Side-chain choices for a minibinder against a Gp27 family phage protein

The target is a Gp27 family phage protein from the Klebsiella/Raoultella group, or possibly one domain of it. Its binding site runs along a helix, through a short loop and onto the next helix, mixing hydrophobic and charged side chains.

Target sequence: MGQIKFIDRLPQEVRIEFNKLVVSKNYNDCEYLALWLKDKGYITSKSAVHRYISESRGKLSASISMDPARLADMRLRALELSVIIDQDSALDAIKHRADDILKWAFEM

Starting minibinder, 81 residues: SSFPERVLRRGERLFARIYRERLNFLKAAGASEGEIEALKEVMKEEMRAIMGEFFEAHADMFGPADQAIDNLMATVARMVQ

Structure prediction before any mutation:
Amino acid sequence: MGQIKFIDRLPQEVRIEFNKLVVSKNYNDCEYLALWLKDKGYITSKSAVHRYISESRGKLSASISMDPARLADMRLRALELSVIIDQDSALDAIKHRADDILKWAFEM
Amino acid sequence: SSFPERVLRRGERLFARIYRERLNFLKAAGASEGEIEALKEVMKEEMRAIMGEFFEAHADMFGPADQAIDNLMATVARMVQ
Repeated sequence: MGQIKFIDRLPQEVRIEFNKLVVSKNYNDCEYLALWLKDKGYITSKSAVHRYISESRGKLSASISMDPARLADMRLRALELSVIIDQDSALDAIKHRADDILKWAFEM
Repeated sequence: SSFPERVLRRGERLFARIYRERLNFLKAAGASEGEIEALKEVMKEEMRAIMGEFFEAHADMFGPADQAIDNLMATVARMVQ
């Protein structure tokens, strides 16, 4: 199923702030996090937030502890691989595939 | 060159590749100058998403993050020109 996840609908600044909040709440308090998004105008469920955190925990943990230049390098390398896999894909598809590559890499 | 400089160059090459593809598509579709300018803003938003924290951490090398992103977009546009 190619459903657009709530996290992909967030403007970049909101997504960055949300991810920092997830880390500050120690990957907990999904009801608070869903309410925080609602207060910003983004409707989602506690269940969707919980699923996102479960899927992204490794990547989020790594981003906090990793040197910013090394993190940027990894993101750019994942993006390059995503482009190589399908040169004609739309930017959103390229970004989603790169994110999946990073999620896989950080779970290992 | 330093590792942050090498990371910047990687970003330049990758974003130039992405921008070239999108620009060529818009031109083939007959896009207006306004639509092409709007593409640059989309590109900067993506640059910020991927490299914003990198630029914040290296402001002593590349200047304030928003300016560094503007500079990156300008460099990418020159590379694709």

Every structure and binding verdict here comes from computation, not experiment.

In the starting model, the binder's first helix lays Phe3, Val7, Arg10, Leu14, Phe15, Arg17 and Ile18 along the target from Ala69 to Val83. Its second helix contacts target residues including Pro68, Arg75, Leu76 and Lys95. Each mutant carries substitutions in the binder, and is both made from and compared with the best design so far.

Mutant 1 combines p.Glu21Ser, p.Ala49Leu and p.Ala57Phe, and ranks worse. Originally, Glu21 lies near the like-charged target Asp88, while Ala49 and Ala57 in the second helix touch target Gln12 and Pro68, respectively. Larger side chains may fit poorly in place of the alanines, but the mutant has no reliable pose to support that idea.

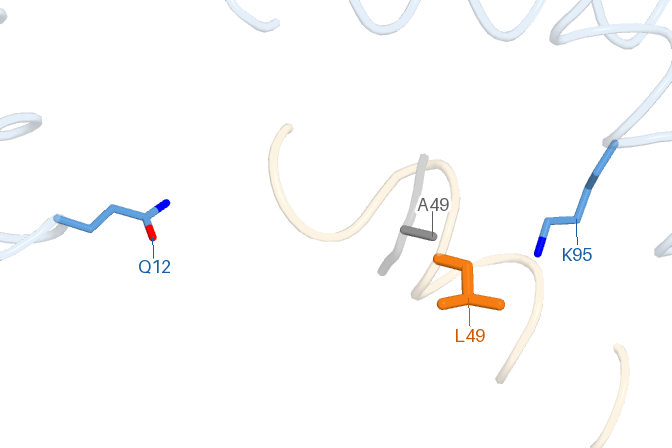
Binder p.Ala49Leu is shown with target Gln12 and Lys95, with the old side chain gray, the new one orange and target residues blue. The close-ups each come from a single predicted structure, whose polar contacts are dashed; the description keeps to bonds found in a majority of the models.

Mutant 2, with p.Phe3Ala and p.Phe54Tyr, is predicted to bind far worse. Phe3 normally covers target Ala69, Arg70 and Asp73, and Phe54 rests against target Ala69 and Ala72. Alanine removes a broad packing surface, while tyrosine brings a hydroxyl to a nonpolar patch. Either could hurt, though the new contacts are uncertain.

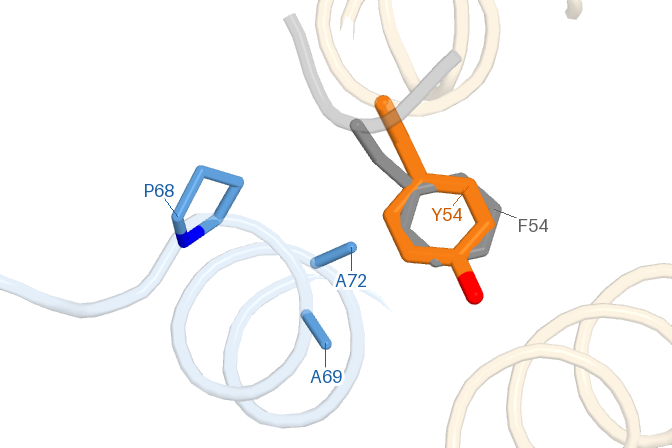
Binder p.Phe54Tyr appears beside target Pro68, Ala69 and Ala72.

Mutant 3 carries p.Glu21Tyr alone and ranks about the same. The tyrosine removes a negative charge near target Asp88, hydrogen bonds to that residue and packs against it and target Gln87. Elsewhere, binder Ile50 loses its backbone hydrogen bond to target Arg75, perhaps cancelling the benefit. The substitution is not kept.

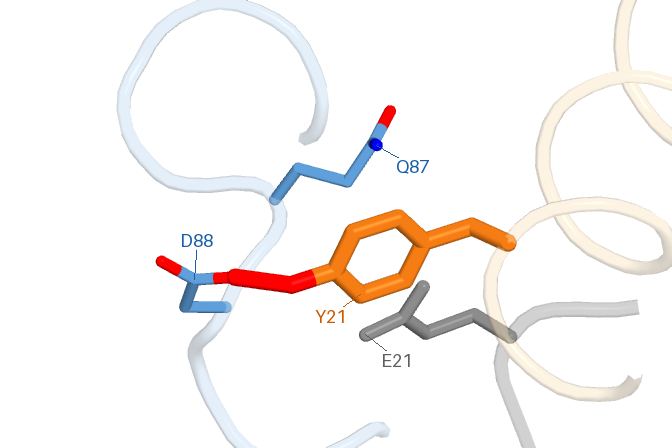
Binder p.Glu21Tyr is drawn with target Gln87 and Asp88.

With p.Leu14Gln, p.Val42Leu and p.Glu53Arg, mutant 4 comes out far behind in the prediction. Leu14 had packed against target Leu76, Leu79 and Glu80, Val42 had grazed target Leu91, and Glu53 had formed a salt bridge with target Arg75. No dependable pose emerges, but an amide among leucines and an arginine facing another arginine are both plausible liabilities.

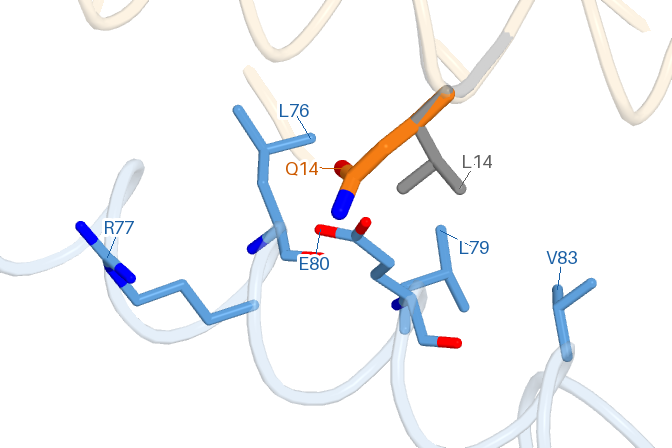
Binder p.Leu14Gln is overlaid on the earlier pose, with target Leu76, Leu79 and Glu80.

Mutant 5 pairs p.Val7Ile with p.Met51Phe and is predicted to bind worse. Val7 sits against target Ala69 and Asp73, and Met51 against target Leu76. Both replacements stay hydrophobic but add bulk, so space may be tight at one or both positions. The model cannot place this mutant with confidence.

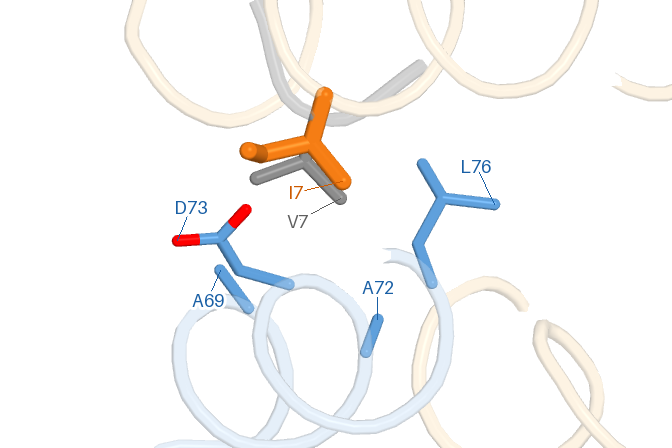
Binder p.Val7Ile is shown among target Ala69, Ala72, Asp73 and Leu76.

The substitutions p.Glu21Gln, p.Glu53Met and p.Phe54Tyr give mutant 6, which ranks worse. Glutamine removes the like charge near target Asp88, but methionine cannot keep the salt bridge to target Arg75, and tyrosine adds polarity where Phe54 met target Ala69 and Ala72. Without a trustworthy pose, these last two are only suspects.

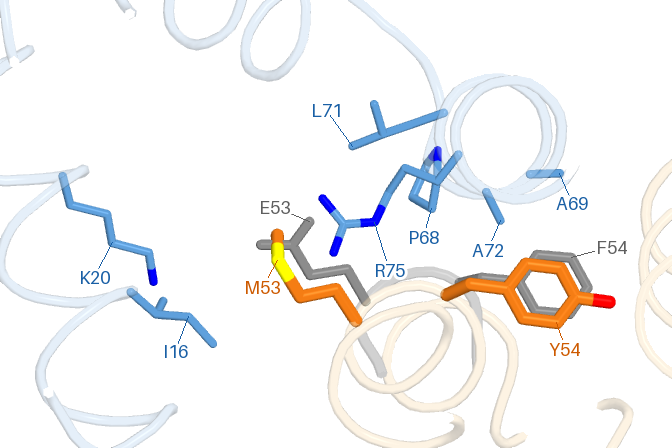
Binder p.Phe54Tyr and p.Glu53Met appear with target Pro68, Ala69, Ala72 and Arg75.

Mutant 7, carrying p.Arg17Leu and p.Ala57Tyr, ranks far worse. In the starting design, Arg17 leans on target Val83 and Ala57 on target Pro68; the replacements' contacts are unresolved. An aromatic ring at position 57 again accompanies a loss, which hints at crowding, although neither case tests it alone.

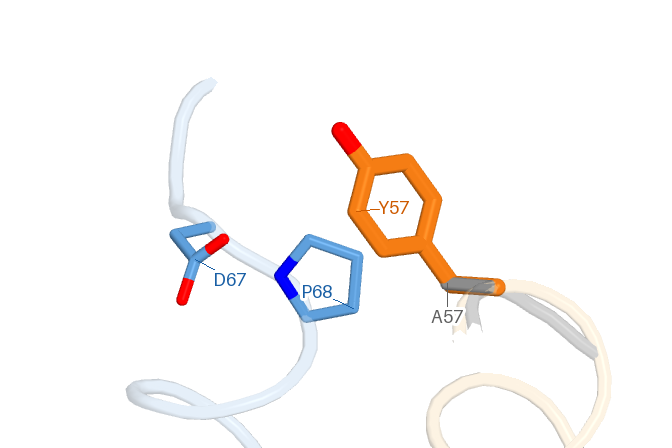
Binder p.Ala57Tyr is overlaid on the earlier pose, beside target Asp67 and Pro68.

Mutant 8 introduces p.Ala49Tyr and comes out level in the prediction. The ring trades alanine's contacts with target Gln12 for packing against target Arg15 and Lys95. Binder Glu46 gains contact with target Leu91, while binder Ile50 loses its backbone hydrogen bond to target Arg75. This looks like an even exchange, and the starting design stays.

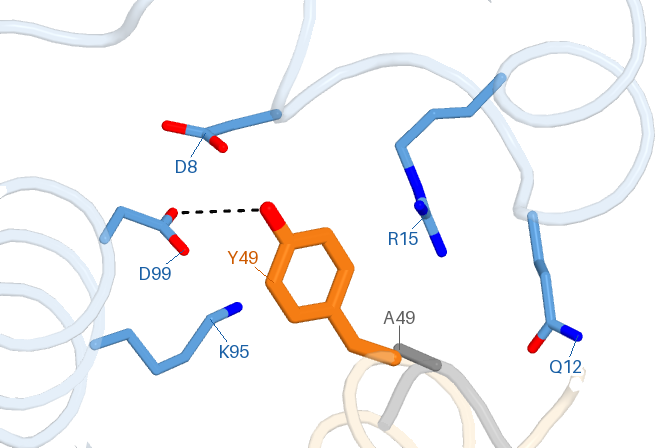
Binder p.Ala49Tyr is drawn with target Gln12, Arg15 and Lys95.

Mutant 9 joins p.Leu14Met to p.Arg22Asp and is predicted to bind worse. A longer, more flexible chain replaces the leucine against target Leu76, Leu79 and Glu80. Arg22 only brushed target Leu91, but an acid there might be repelled by the loop containing target Asp88. The pose is too uncertain to separate these effects.

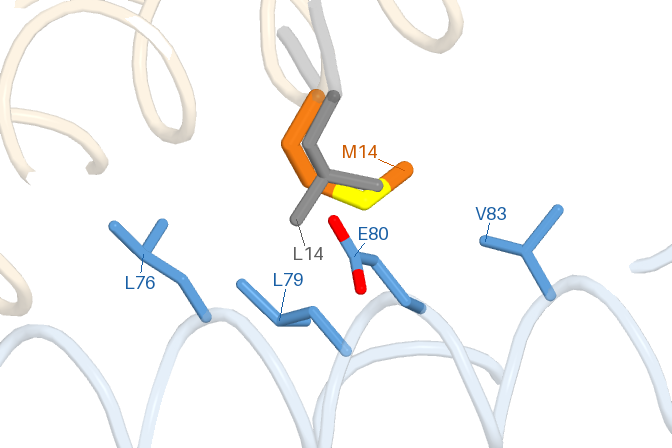
Binder p.Leu14Met is shown with target Leu76, Leu79, Glu80 and Val83.

The single substitution p.Arg10Met puts mutant 10 far behind in the prediction. Arg10 forms salt bridges with target Asp73 and Glu80 and packs against target Leu76 and Arg77, despite sharing the latter's charge. Methionine offers a long chain but no charge or hydrogen bond donor. Although no firm pose is available, the result suggests that polar pairing matters here.

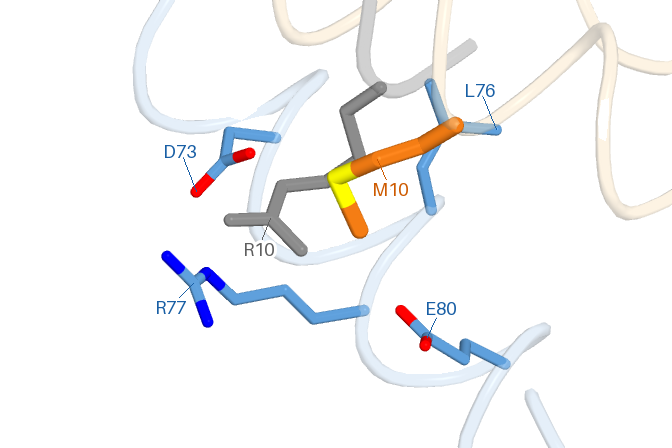
Binder p.Arg10Met appears among target Asp73, Leu76, Arg77 and Glu80.

Mutant 11, with p.Arg10Val and p.Arg22Thr, ranks far worse. Valine likewise cannot pair with target Asp73 or Glu80, and the complex is again poorly defined. That agrees with the previous mutant, although replacing Arg22, lightly in contact with target Leu91, could contribute.

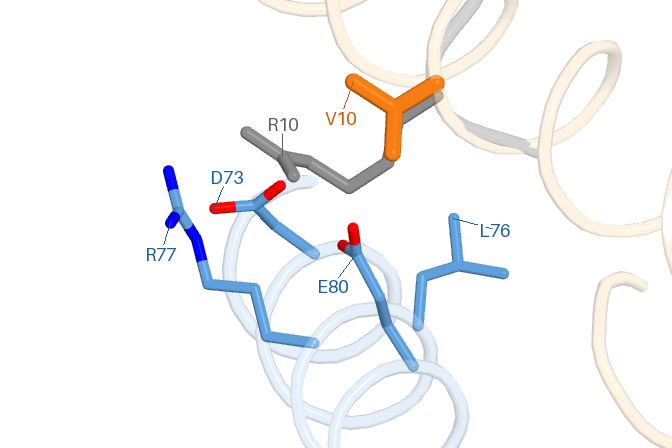
Binder p.Arg10Val is overlaid on the earlier pose, with target Asp73, Leu76, Arg77 and Glu80.

Mutant 12 carries p.Gly11Leu and is predicted to bind far worse. Gly11, in the first helix, makes only glancing contact with target Leu76, and the leucine version cannot be positioned reliably. Glycine probably lets the helices approach closely, so a sparse contact need not mean there is room to fill.

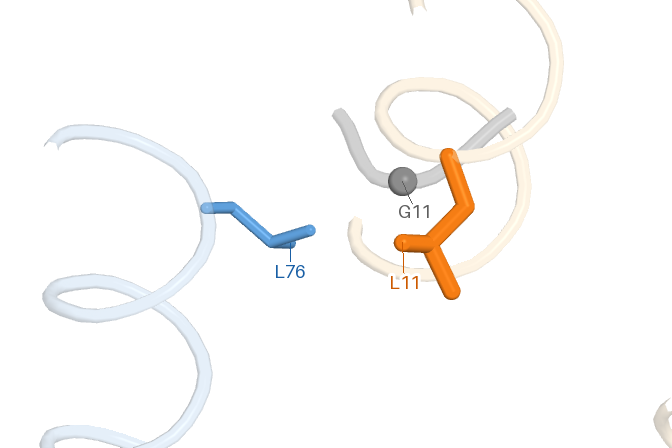
Binder p.Gly11Leu is drawn beside target Leu76.

Mutant 13 carries p.Leu14Val and is predicted to bind far better. Valine touches the same target residues as leucine did, Leu76, Leu79 and Glu80, and neighboring binder Phe15 now reaches target Leu79. The shorter, beta-branched side chain may let the first helix settle more snugly while keeping the patch hydrophobic. This mutant becomes the best design so far.

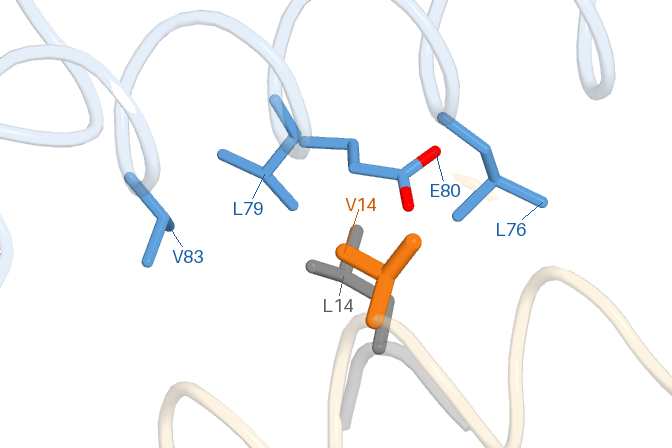
Binder p.Leu14Val is shown with target Leu76, Leu79, Glu80 and Val83.

Adding p.Phe3Tyr and p.Glu46Leu gives mutant 14, which ranks better. Tyr3 keeps the ring's packing and adds a hydrogen bond to target Asp73. Leu46 gives up the salt bridge to target Lys95 but still lies against that residue. Binder Val7, Ile18 and Val42 gain contacts with target Ala72, Ile94 and Leu91, respectively, while binder Arg10 loses its bridge to target Glu80 and binder Arg17 leaves target Val83. Broader hydrophobic packing may outweigh those losses. Both substitutions carry forward, with their separate contributions unknown.

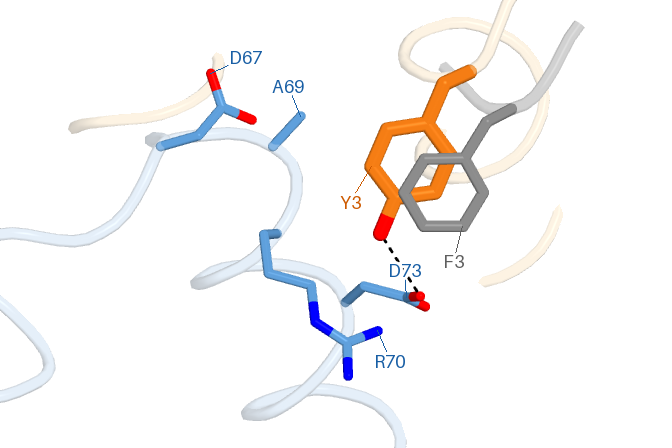
Binder p.Phe3Tyr appears with target Asp67, Ala69, Arg70 and Asp73.

Mutant 15 combines p.Tyr3Phe, p.Glu21Tyr and p.Val42Glu, and comes out ahead in the prediction. Restoring Phe3 removes the hydrogen bond to target Asp73 but preserves the packing. Tyr21 spans target Val83 and Gln87, where glutamate touched only Gln87, and Glu42 retains little of valine's contact with target Leu91. Binder Arg17 also gains a salt bridge to target Glu80. Since p.Glu21Tyr alone was neutral in the starting design, the gain may depend on context or on the other substitutions. All three are carried into the new best design so far.

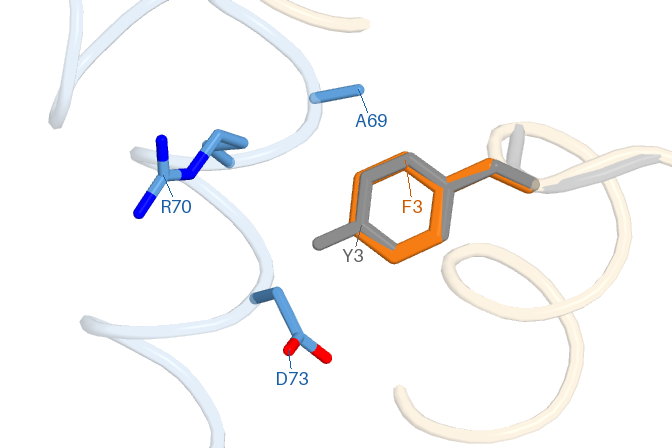
Binder p.Tyr3Phe is shown with the old binder overlaid on the new pose, beside target Ala69, Arg70 and Asp73.

With p.Val14Ile, p.Arg22His and p.Phe25Lys, mutant 16 ranks about the same. Ile14, also beta-branched, keeps valine's contacts. Arg22 by now hydrogen bonds to the backbone of target Asp88 and Ser89; histidine instead uses the backbone of target Gln87 and Ser89. Lys25 replaces ring packing against target Asp88 with a salt bridge. Among other shifts, binder Tyr21 gains a hydrogen bond to target Asp88 and binder Arg17 loses its bridge to target Glu80. The trades appear to balance, and none is kept.

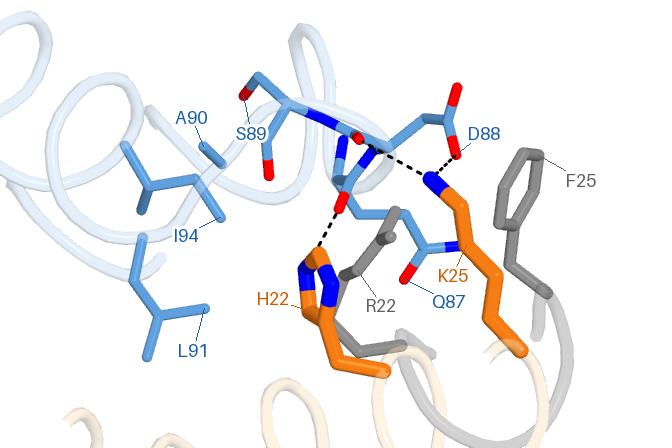
Binder p.Arg22His and p.Phe25Lys are drawn with target Gln87, Asp88, Ser89 and Leu91.

Mutant 17 introduces p.Tyr21Trp and is predicted to bind worse. Tryptophan still packs against target Gln87 but loses tyrosine's contact with target Val83. The larger ring system seems less suited to this junction of helix and loop, and Tyr21 stays.

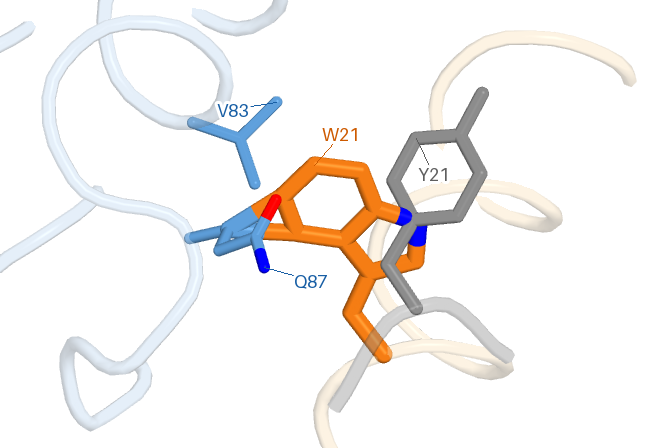
Binder p.Tyr21Trp appears beside target Val83 and Gln87.

Mutant 18, carrying p.Arg10Asn, p.Phe25Tyr and p.Asp60Phe, comes out level in the prediction. Asn10 loses arginine's packing but holds target Asp73 through a hydrogen bond in place of the salt bridge. Tyr25 rests on target Asp88 as phenylalanine did, and position 60 has no consistent target contact either way. Binder Arg13 gains a salt bridge to target Glu80, while binder Val7 loses contact with target Asp73. Arginine at position 10 thus seems replaceable in this setting, perhaps because both target acids still have partners. These substitutions are not adopted.

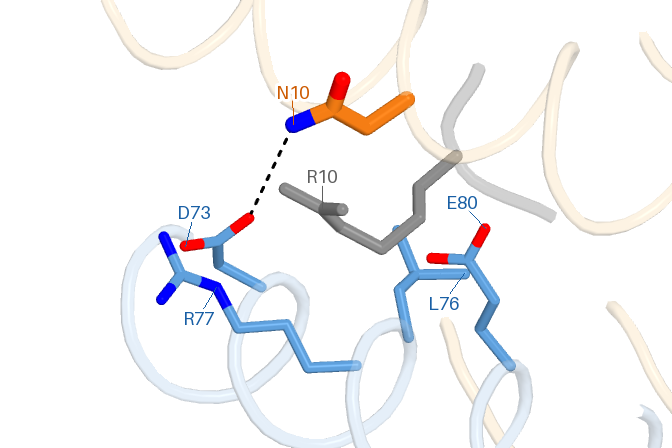
Binder p.Arg10Asn is shown among target Asp73, Leu76, Arg77 and Glu80.

The best design overall is mutant 15, which differs from the start by p.Leu14Val, p.Glu21Tyr, p.Val42Glu and p.Glu46Leu. It is predicted to bind far better than the starting design, and its interface is modelled with confidence.

Final sequence: SSFPERVLRRGERVFARIYRYRLNFLKAAGASEGEIEALKEEMKELMRAIMGEFFEAHADMFGPADQAIDNLMATVARMVQ

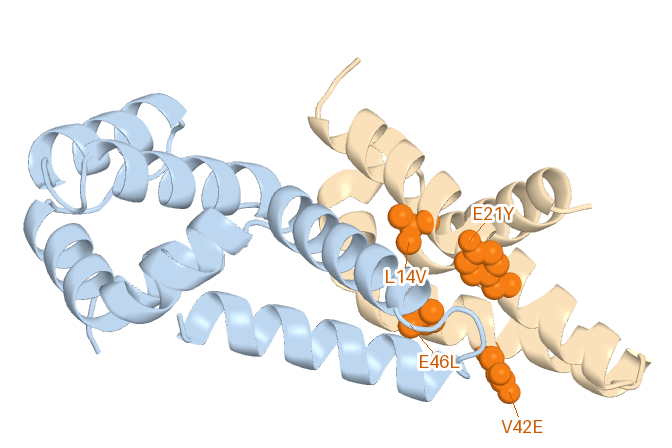
The whole final complex shows the target in pale blue, the binder in pale orange and side chains that differ from the start as orange spheres.

The predictions favor a closely fitted hydrophobic center over target Leu76 and Leu79, supplied by binder Val14, Phe15, Ile18, Ile50 and Met51. The clearest preferences are for compact valine over leucine at position 14 and glycine over leucine at position 11. Around target Ala69, the best design keeps aromatic rings at binder positions 3 and 54, with the smaller Val7 and Ala57 alongside.

Around that center, the predictions favor polar partners for the target's charges: a hydrogen bond donor at binder position 10 for target Asp73, a first-helix arginine for target Glu80, and binder Glu53 for target Arg75. Near the loop, binder Tyr21 covers target Val83 and Gln87, binder Arg22 bonds to the loop's backbone, and binder Leu39, Met43 and Leu46 pack toward target Leu91 and Lys95.

The predictions argue against a hydrophobic residue at binder position 10, bulk at 11 and tryptophan at 21. More tentatively, because the evidence comes from combined substitutions, they also discourage removing the ring at 3, losing the acid at 53, adding a hydroxyl at 54 or placing an aromatic ring at 57.